Reading a nanobody interface, one mutant at a time

The target is a DUF2442 domain-containing protein from Variovorax, possibly just one domain of it. The structures and verdicts here all come from computed predictions, and no affinity has been measured.

Target sequence: MDEKICFIYSRDRKHRLAIFRRASGAFGSVEEYHFTNDEAGLEGWASFAPRTSYYADLDVAKRESIFDVSWPVGDEGFVSAADLS

Starting nanobody: QVQLVESGGGLVRTGGSLRLSCAASGSIDDDAIFKWYRQAPGLQREWIATIASGRRAKYASSVEGRFTGSRENEETVYLYLNNLEPEDTAVYYCEVILIRSGRFYWGQGTQVTVSS

Here is the predicted structure of the unmutated complex.
């Protein structure tokens, strides 16, 4: 079971990078996009991409994942999943 | 605490070259990531380059082949802008990402103006 542990948000908050821990103890990341459904009054985060990345170390996961990001990142830095309640 | 100062912007003719600098205050880890962005009037800020130790720099397709990023030392990166065109006119921003602390810092920007 994968557990999301932190996020990096785009400046416009339409994108984020989610870093997660796999059941094996390794780490991965996935890009998510913000969606709204005005008909249903819903909003949230979703991803098209499969969770294929695999890193043994959290700092490596962070570094490699943010290296590939091509959108402007926000000012918050890494945001802990625990802080999003 | 980190502060970034960009410099090297200015007015240049089409086909000209500039070197932008991004100098960080204080100690920056060797695993930090630097990114360059630009923002033209009326447009959204655009990512243009990522520079990190131990990796080839990565570039947006709009600047690949013309711009070259390098890390001078732990605190300073350069962006070499070659074969400039009027469409390259923008404020250029530097950002540093510190992996261990999780902190991101931005500079105030440096203006590049390319005249026809």
């Amino acid at each position: 079971m994968d557990e999301k542990i932190c996020f990096i948000y785009s400046r416009d908050r339409k994108h984020r990078l989610a870093i997660f821990r796999r059941a094996s103890g390794a780490f991965g990341s996935v890009e998510e996009y913000h969606f709204t459904n005005d008909e249903a009054g819903l909003e949230g985060w979703a991803s098209f991409a499969p969770r294929t990345s695999y890193y043994a170390d959290l700092d490596v996961a962070k570094r490699e994942s943010i290296f590939d990001v091509s959108w402007p990142v926000g000012d918050e830095g890494f945001v802990s999943a625990a802080d999003l309640s | 605490q980190v502060q970034l100062v960009e410099s090297g912007g200015g007015l240049v003719r089409t086909g000209g070259s500039l070197r932008l600098s991004c100098a960080a205050s204080g100690s920056i880890d060797d695993d930090a990531i630097f990114k360059w962005y630009r923002q033209a009037p009326g447009l959204q800020r655009e990512w243009i380059a990522t520079i990190a130790s131990g990796r080839r720099a990565k570039y947006a397709s709009s600047v690949e082949g013309r711009f070259t990023g390098s890390r001078e030392n732990e605190e300073t990166v350069y962006l070499y802008l070659n074969n400039l065109e009027p469409e390259d006119t923008a404020v250029y921003y530097c950002e540093v990402i510190l992996i261990r602390s999780g902190r991101f810092y931005w500079g105030q920007g440096t203006q590049v103006t390319v005249s026809s």

Residues are numbered sequentially along each chain, with no antibody numbering scheme. The nanobody sits against a target helix and the loop that follows it. Its CDR1 and CDR2 gather around the helix's Arg63 and Phe67, while binder Lys35 hydrogen-bonds to the target backbone. CDR3 reaches from the helix to target Phe78, and framework residues Tyr37, Trp47 and Trp106 lie along the loop. Each mutant is compared with the parent sequence, meaning the best design so far.

1. What happens when T50Y puts an aromatic ring in CDR2? Result: predicted binding is greatly reduced. Binder Thr50 rests against target Phe67, but with tyrosine the complex cannot be modelled with confidence. The space beside Phe67 is probably too tight for a second ring.

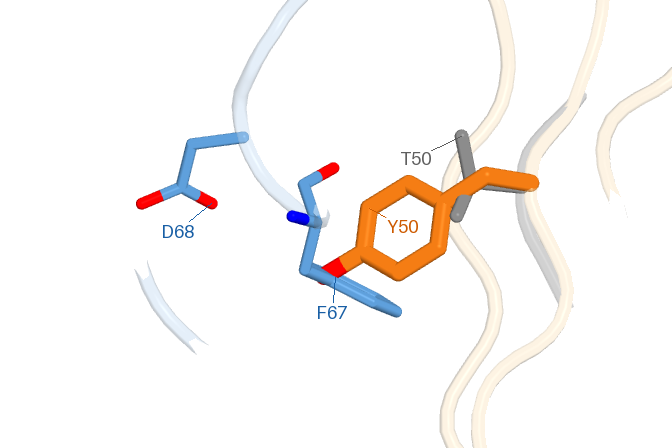
T50Y laid onto the parent's pose beside target Phe67 and Asp68, with the old side chain gray, the new one orange and target residues blue. Each close-up shows one of several predicted models, with close polar atoms joined by dashes; only those that persist from model to model count as bonds in the text.

2. How does S53K, which adds a positive charge to CDR2, fare? Result: predicted binding is essentially unchanged. Binder Ser53 hydrogen-bonds to target Arg63 through its backbone, and lysine does the same. A backbone bond can survive a very different side chain.

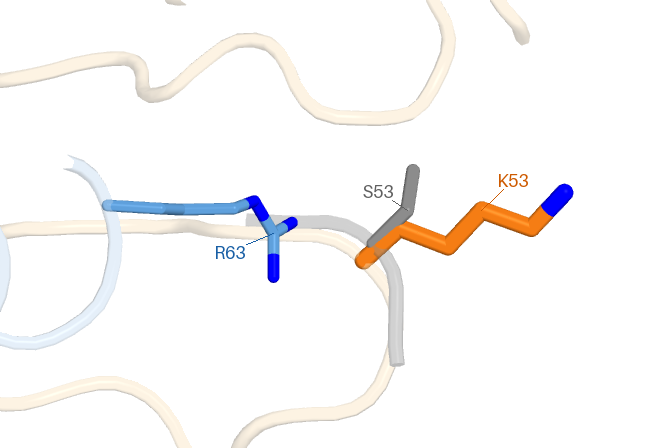
S53K beside target Arg63.

3. What do S53P in CDR2 and I99G in CDR3 do together? Result: the predicted effect is strongly negative, and no reliable pose emerges. Proline restricts the backbone that bonds to target Arg63, while glycine removes the side chain that lies against target Asp59, Lys62 and Arg63. Either substitution, or both, could be responsible.

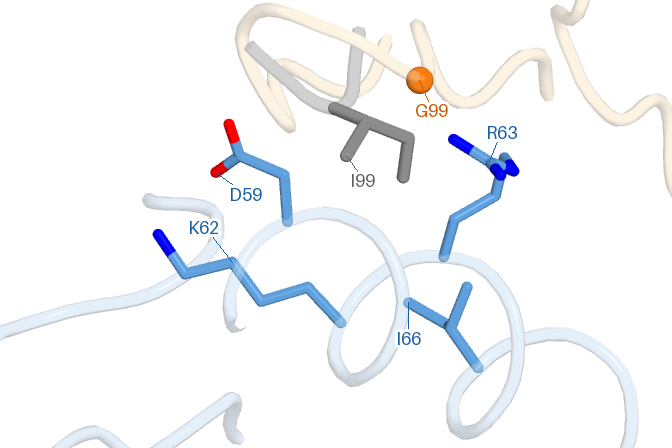
I99G with target Asp59, Lys62, Arg63 and Ile66.

4. What about a neutral amide in CDR2, with S53Q? Result: the predicted effect is negligible. Binder Gln53 keeps the backbone hydrogen bond to target Arg63, and its longer side chain adds no contact.

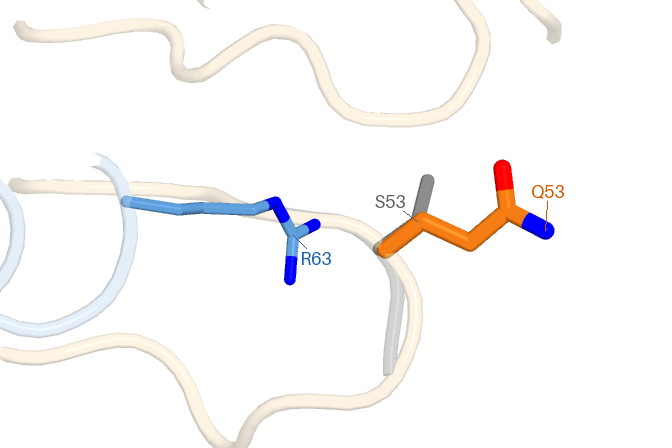
S53Q beside target Arg63.

5. What follows when K58L in CDR2 and R100L in CDR3 swap two positive residues for leucine? Result: predicted binding falls sharply, leaving no trustworthy pose. In the parent, binder Lys58 leans on target Phe67 and holds target Asp68 by both a salt bridge and a hydrogen bond to its backbone. Leucine can form neither bond. Binder Arg100 only grazes target Asp59, so K58L is the likelier cause, though it is not tested alone.

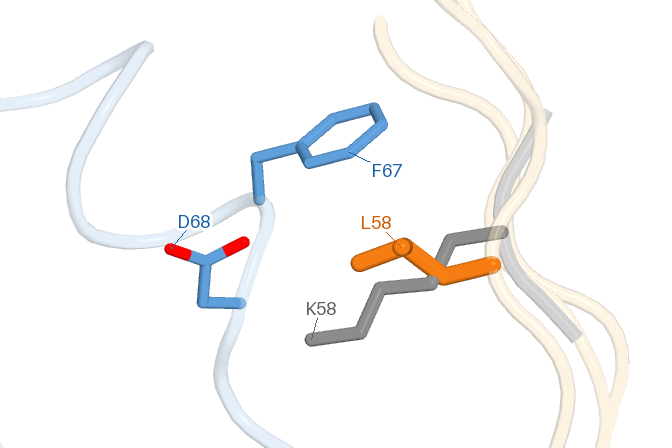
K58L with target Phe67 and Asp68.

6. How does F104A, which trims a CDR3 ring to a methyl group, perform? Result: predicted binding is improved, and this mutant becomes the parent sequence. Binder Phe104 lies against target Ile8, Ile66, Val73, Gly77 and Phe78, whereas alanine only brushes the loop. Its neighbours adjust: binder Glu95 now touches target Val73, and binder Trp106 trades its packing on Val73 for a hydrogen bond to that residue's backbone and contact with target Pro72. The ring, for all its contacts, may have kept the target loop from settling against the nanobody.

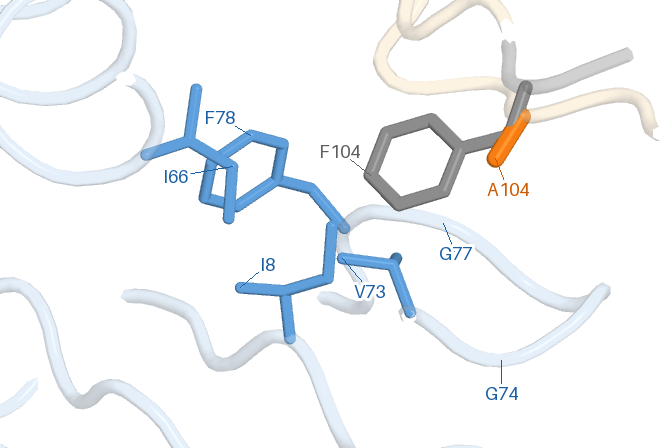
F104A with target Ile8, Ile66, Val73, Gly74, Gly77 and Phe78.

7. What is the effect of D31Y in CDR1 combined with R56P in CDR2? Result: predicted binding stays about the same. Binder Tyr31 retains the aspartate's packing and backbone bond with target Arg63, and also reaches target Asp59 and Val60. Binder Pro56, like the arginine before it, only skims target Phe67. The added contacts bring no net gain, and neither substitution is kept.

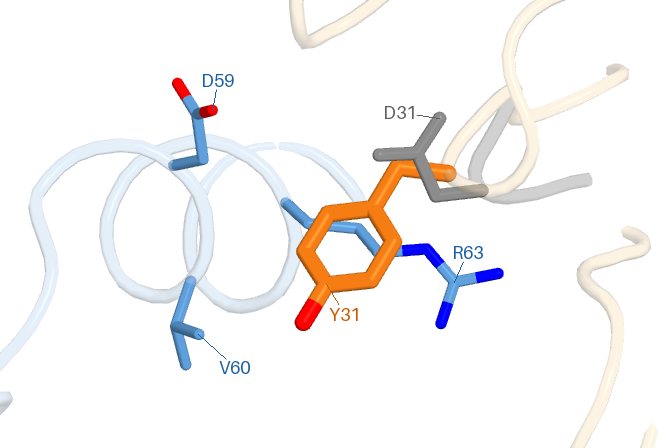
D31Y with target Asp59, Val60 and Arg63.

8. How does T50Y in CDR2 behave now that the parent sequence carries Ala104? Result: the predicted effect is strongly negative. The contact between binder Thr50 and target Phe67 again gives way to a complex with no dependable pose. The same outcome in two backgrounds supports the idea that this site lacks room for a ring.

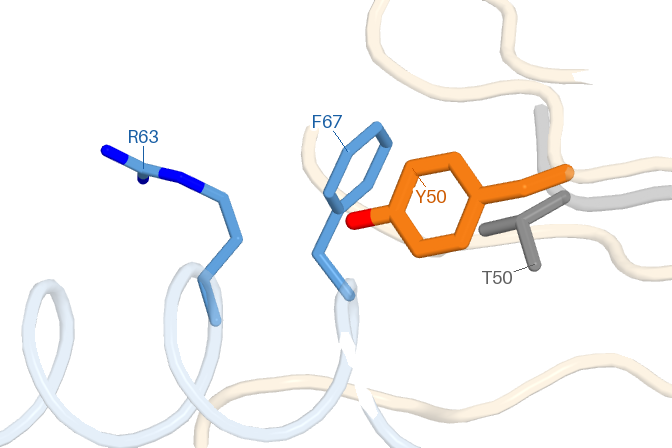
T50Y with target Arg63 and Phe67.

9. What do two aromatic substitutions, R55W in CDR2 and G102Y in CDR3, produce? Result: predicted binding is reduced. Binder Trp55 spreads over target Arg63, Glu64 and Phe67 but gives up the arginine's salt bridge to Glu64. Binder Tyr102 lies against target Lys62, Arg63, Ile66 and Phe78 and bonds to the backbone of Arg63, while the glycine's backbone bond to Phe78 disappears. Binder Glu95 and Ile97 gain contacts, but binder Asp31, Ile33 and Lys35 lose packing against the helix. The added bulk may shift the fit, though the blame cannot be assigned to one ring.

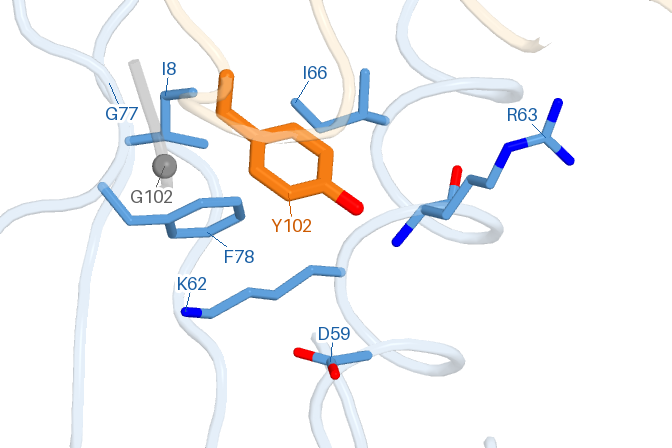
G102Y with target Ile8, Asp59, Lys62, Arg63, Ile66, Gly77 and Phe78.

10. How do the adjacent CDR3 substitutions I99V and R100E fare? Result: the predicted effect is neutral, and the parent sequence stays. Binder Val99 remains on target Lys62 and Arg63, exchanging Asp59 for Ile66. Binder Glu100 gains a salt bridge and a backbone hydrogen bond with target Lys62, but brings its negative charge close to target Asp59. Elsewhere, binder Ser101 bonds to the backbone of target Phe78, while binder Asp31 and Lys35 lose some packing. Gains and losses appear to cancel.

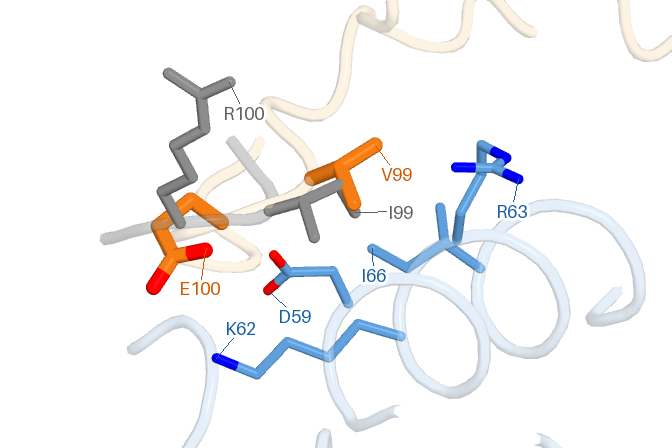
I99V and R100E with target Asp59, Lys62, Arg63 and Ile66.

11. What does S53R do in CDR2? Result: predicted binding is about level with the parent's. Binder Arg53 makes the same backbone bond to target Arg63 as serine, lysine and glutamine. Its side chain probably points away, which would explain why the like charges carry no evident cost.

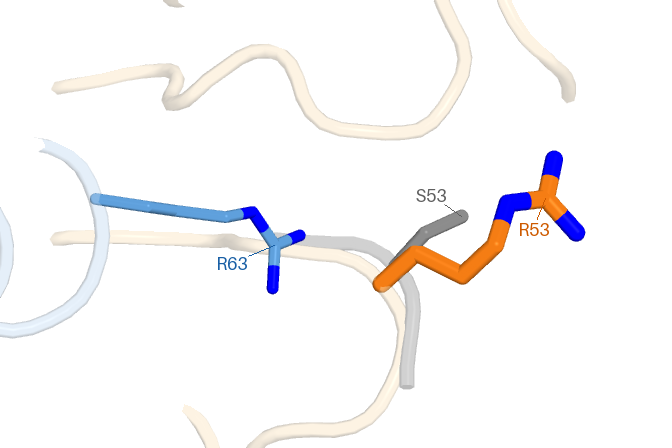
S53R beside target Arg63.

12. What comes of E95L with G102S, both in CDR3? Result: the predicted effect is positive, and both substitutions join Ala104 in the parent sequence. Binder Leu95 touches target Val73 as the glutamate did, but is a more natural partner for a nonpolar side chain. Binder Ser102 preserves the glycine's backbone bond to target Phe78, packs against that residue and adds a hydrogen bond to target Lys62. Binder Ile97 also meets target Ile66, and binder Lys35 gains a bond to the backbone of target Phe67. Both substitutions make chemical sense, and the credit belongs to the pair.

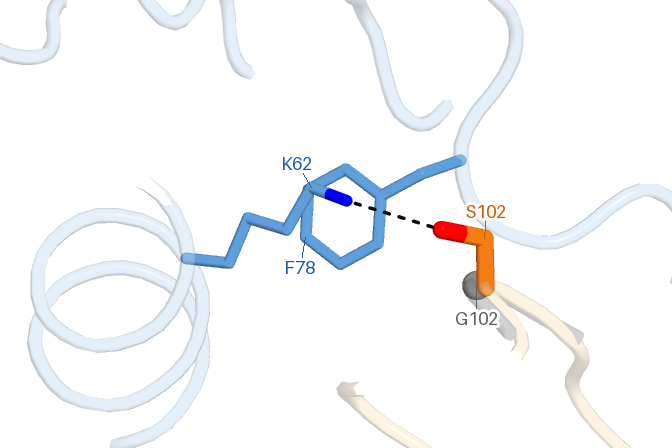
G102S with target Lys62 and Phe78.

13. How does the design respond to I99K in CDR3? Result: predicted binding is severely reduced, with no confident placement of the nanobody. Binder Ile99 nestles against target Asp59, Lys62 and Arg63. A lysine might seem a partner for Asp59, but it probably brings its charge too near the two positive residues and loses the compact, branched fit.

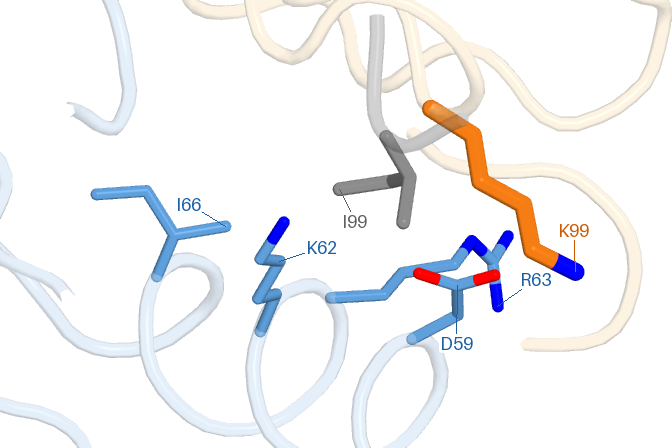
I99K with target Asp59, Lys62, Arg63 and Ile66.

14. What happens with I97L, which moves a single methyl branch in CDR3? Result: the predicted effect is negative. Both isoleucine and leucine at binder position 97 touch target Ile66, so the contacts do not explain the drop. Side-chain shape may matter here.

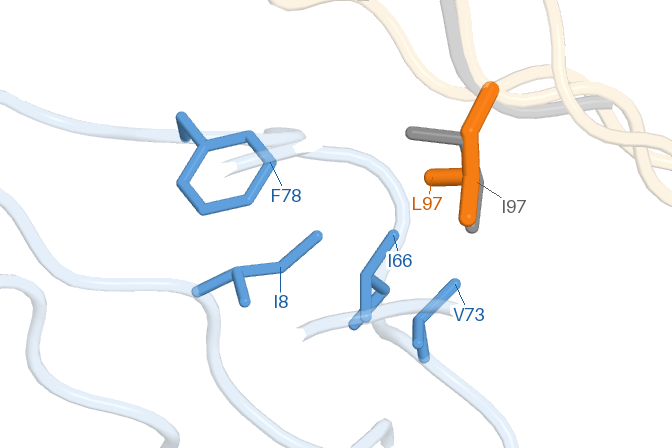
I97L with target Ile8, Ile66, Val73 and Phe78.

15. What does A104F, restoring the original CDR3 ring, do in this background? Result: predicted binding is reduced. Binder Phe104 regains its contacts with target Ile8, Ile66, Val73, Gly77 and Phe78, where alanine makes only glancing contact with the loop. However, binder Trp106 loses its packing on target Arg11 and Pro72 and its bond to the backbone of Val73. This mirrors mutant 6 and suggests that a small residue at 104 lets Trp106 seat properly.

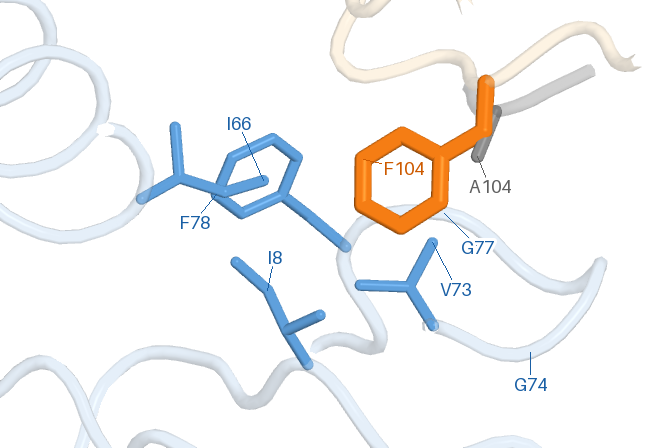
A104F with target Ile8, Ile66, Val73, Gly74, Gly77 and Phe78.

16. How does R55Y in CDR2 compare? Result: predicted binding is much the same, so arginine stays. Binder Tyr55 replaces the salt bridge to target Glu64 with a hydrogen bond, keeps contact with Phe67, and adds packing on Arg63 and Glu64. The salt bridge itself therefore seems replaceable.

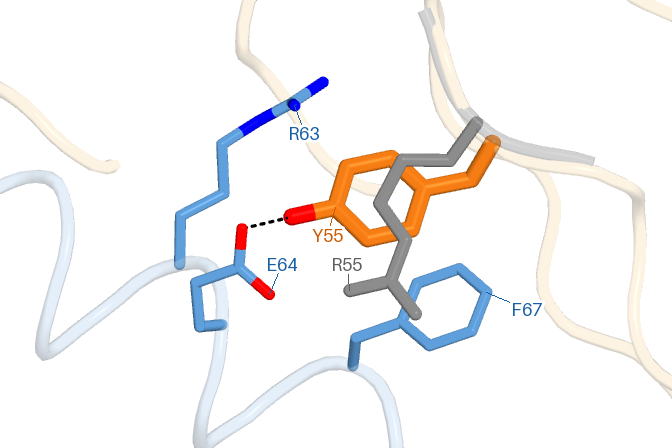
R55Y with target Arg63, Glu64 and Phe67.

17. What is the outcome of A52E in CDR2 with S102R in CDR3? Result: the predicted effect is strongly negative, and the nanobody adopts a different pose. In the parent, binder Ala52 sits against target Phe67, and binder Ser102 engages target Lys62 and Phe78. In the mutant, binder Glu52 ends up near the like-charged target Glu39, and binder Arg102 has no stable partner. A carboxylate against Phe67 or an arginine beside Lys62 could each disfavor the original pose.

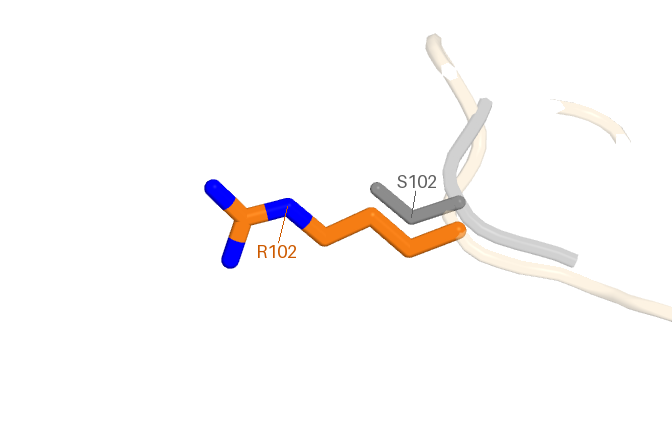
S102R, with the parent binder laid onto the mutant's pose and no target residue near enough to draw.

The best design is mutant 12, which carries E95L, G102S and F104A. Its predicted binding is far better than that of the starting nanobody, and its interface is modelled with confidence.

Final sequence: QVQLVESGGGLVRTGGSLRLSCAASGSIDDDAIFKWYRQAPGLQREWIATIASGRRAKYASSVEGRFTGSRENEETVYLYLNNLEPEDTAVYYCLVILIRSSRAYWGQGTQVTVSS

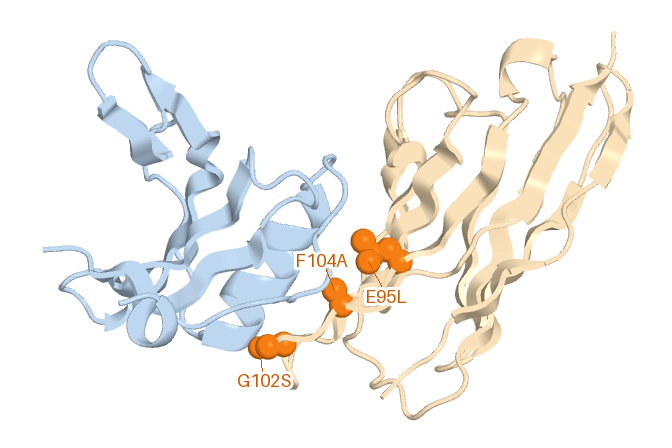
The whole final complex, with the target pale blue, the binder pale orange and the side chains that differ from the start as orange spheres.

What does this target want from a binder? Around target Phe67, the predictions favor small residues at binder positions 50 and 52, together with Lys58 to pair with target Asp68. Along the helix, they favor isoleucine at binder position 97 against Ile66, and a branched nonpolar residue at 99 against Lys62 and Arg63. Binder Ile33 and Lys35 also hold the helix, though neither is varied. At the target loop, the preferred combination is Leu95 against Val73, Ser102 between Lys62 and Phe78, and a small Ala104 that appears to leave room for Trp106. Binder position 53 accepts several polar side chains, and 55 accepts arginine or tyrosine.

The predictions argue against tyrosine at binder position 50, leucine at 97, lysine at 99 and phenylalanine at 104. On the weaker evidence of paired substitutions, they also discourage charge at 52, proline at 53, leucine at 58, glycine at 99 and bulky residues at 102. Overall, they favor side chains that let their neighbours fit over those that simply touch more of the target.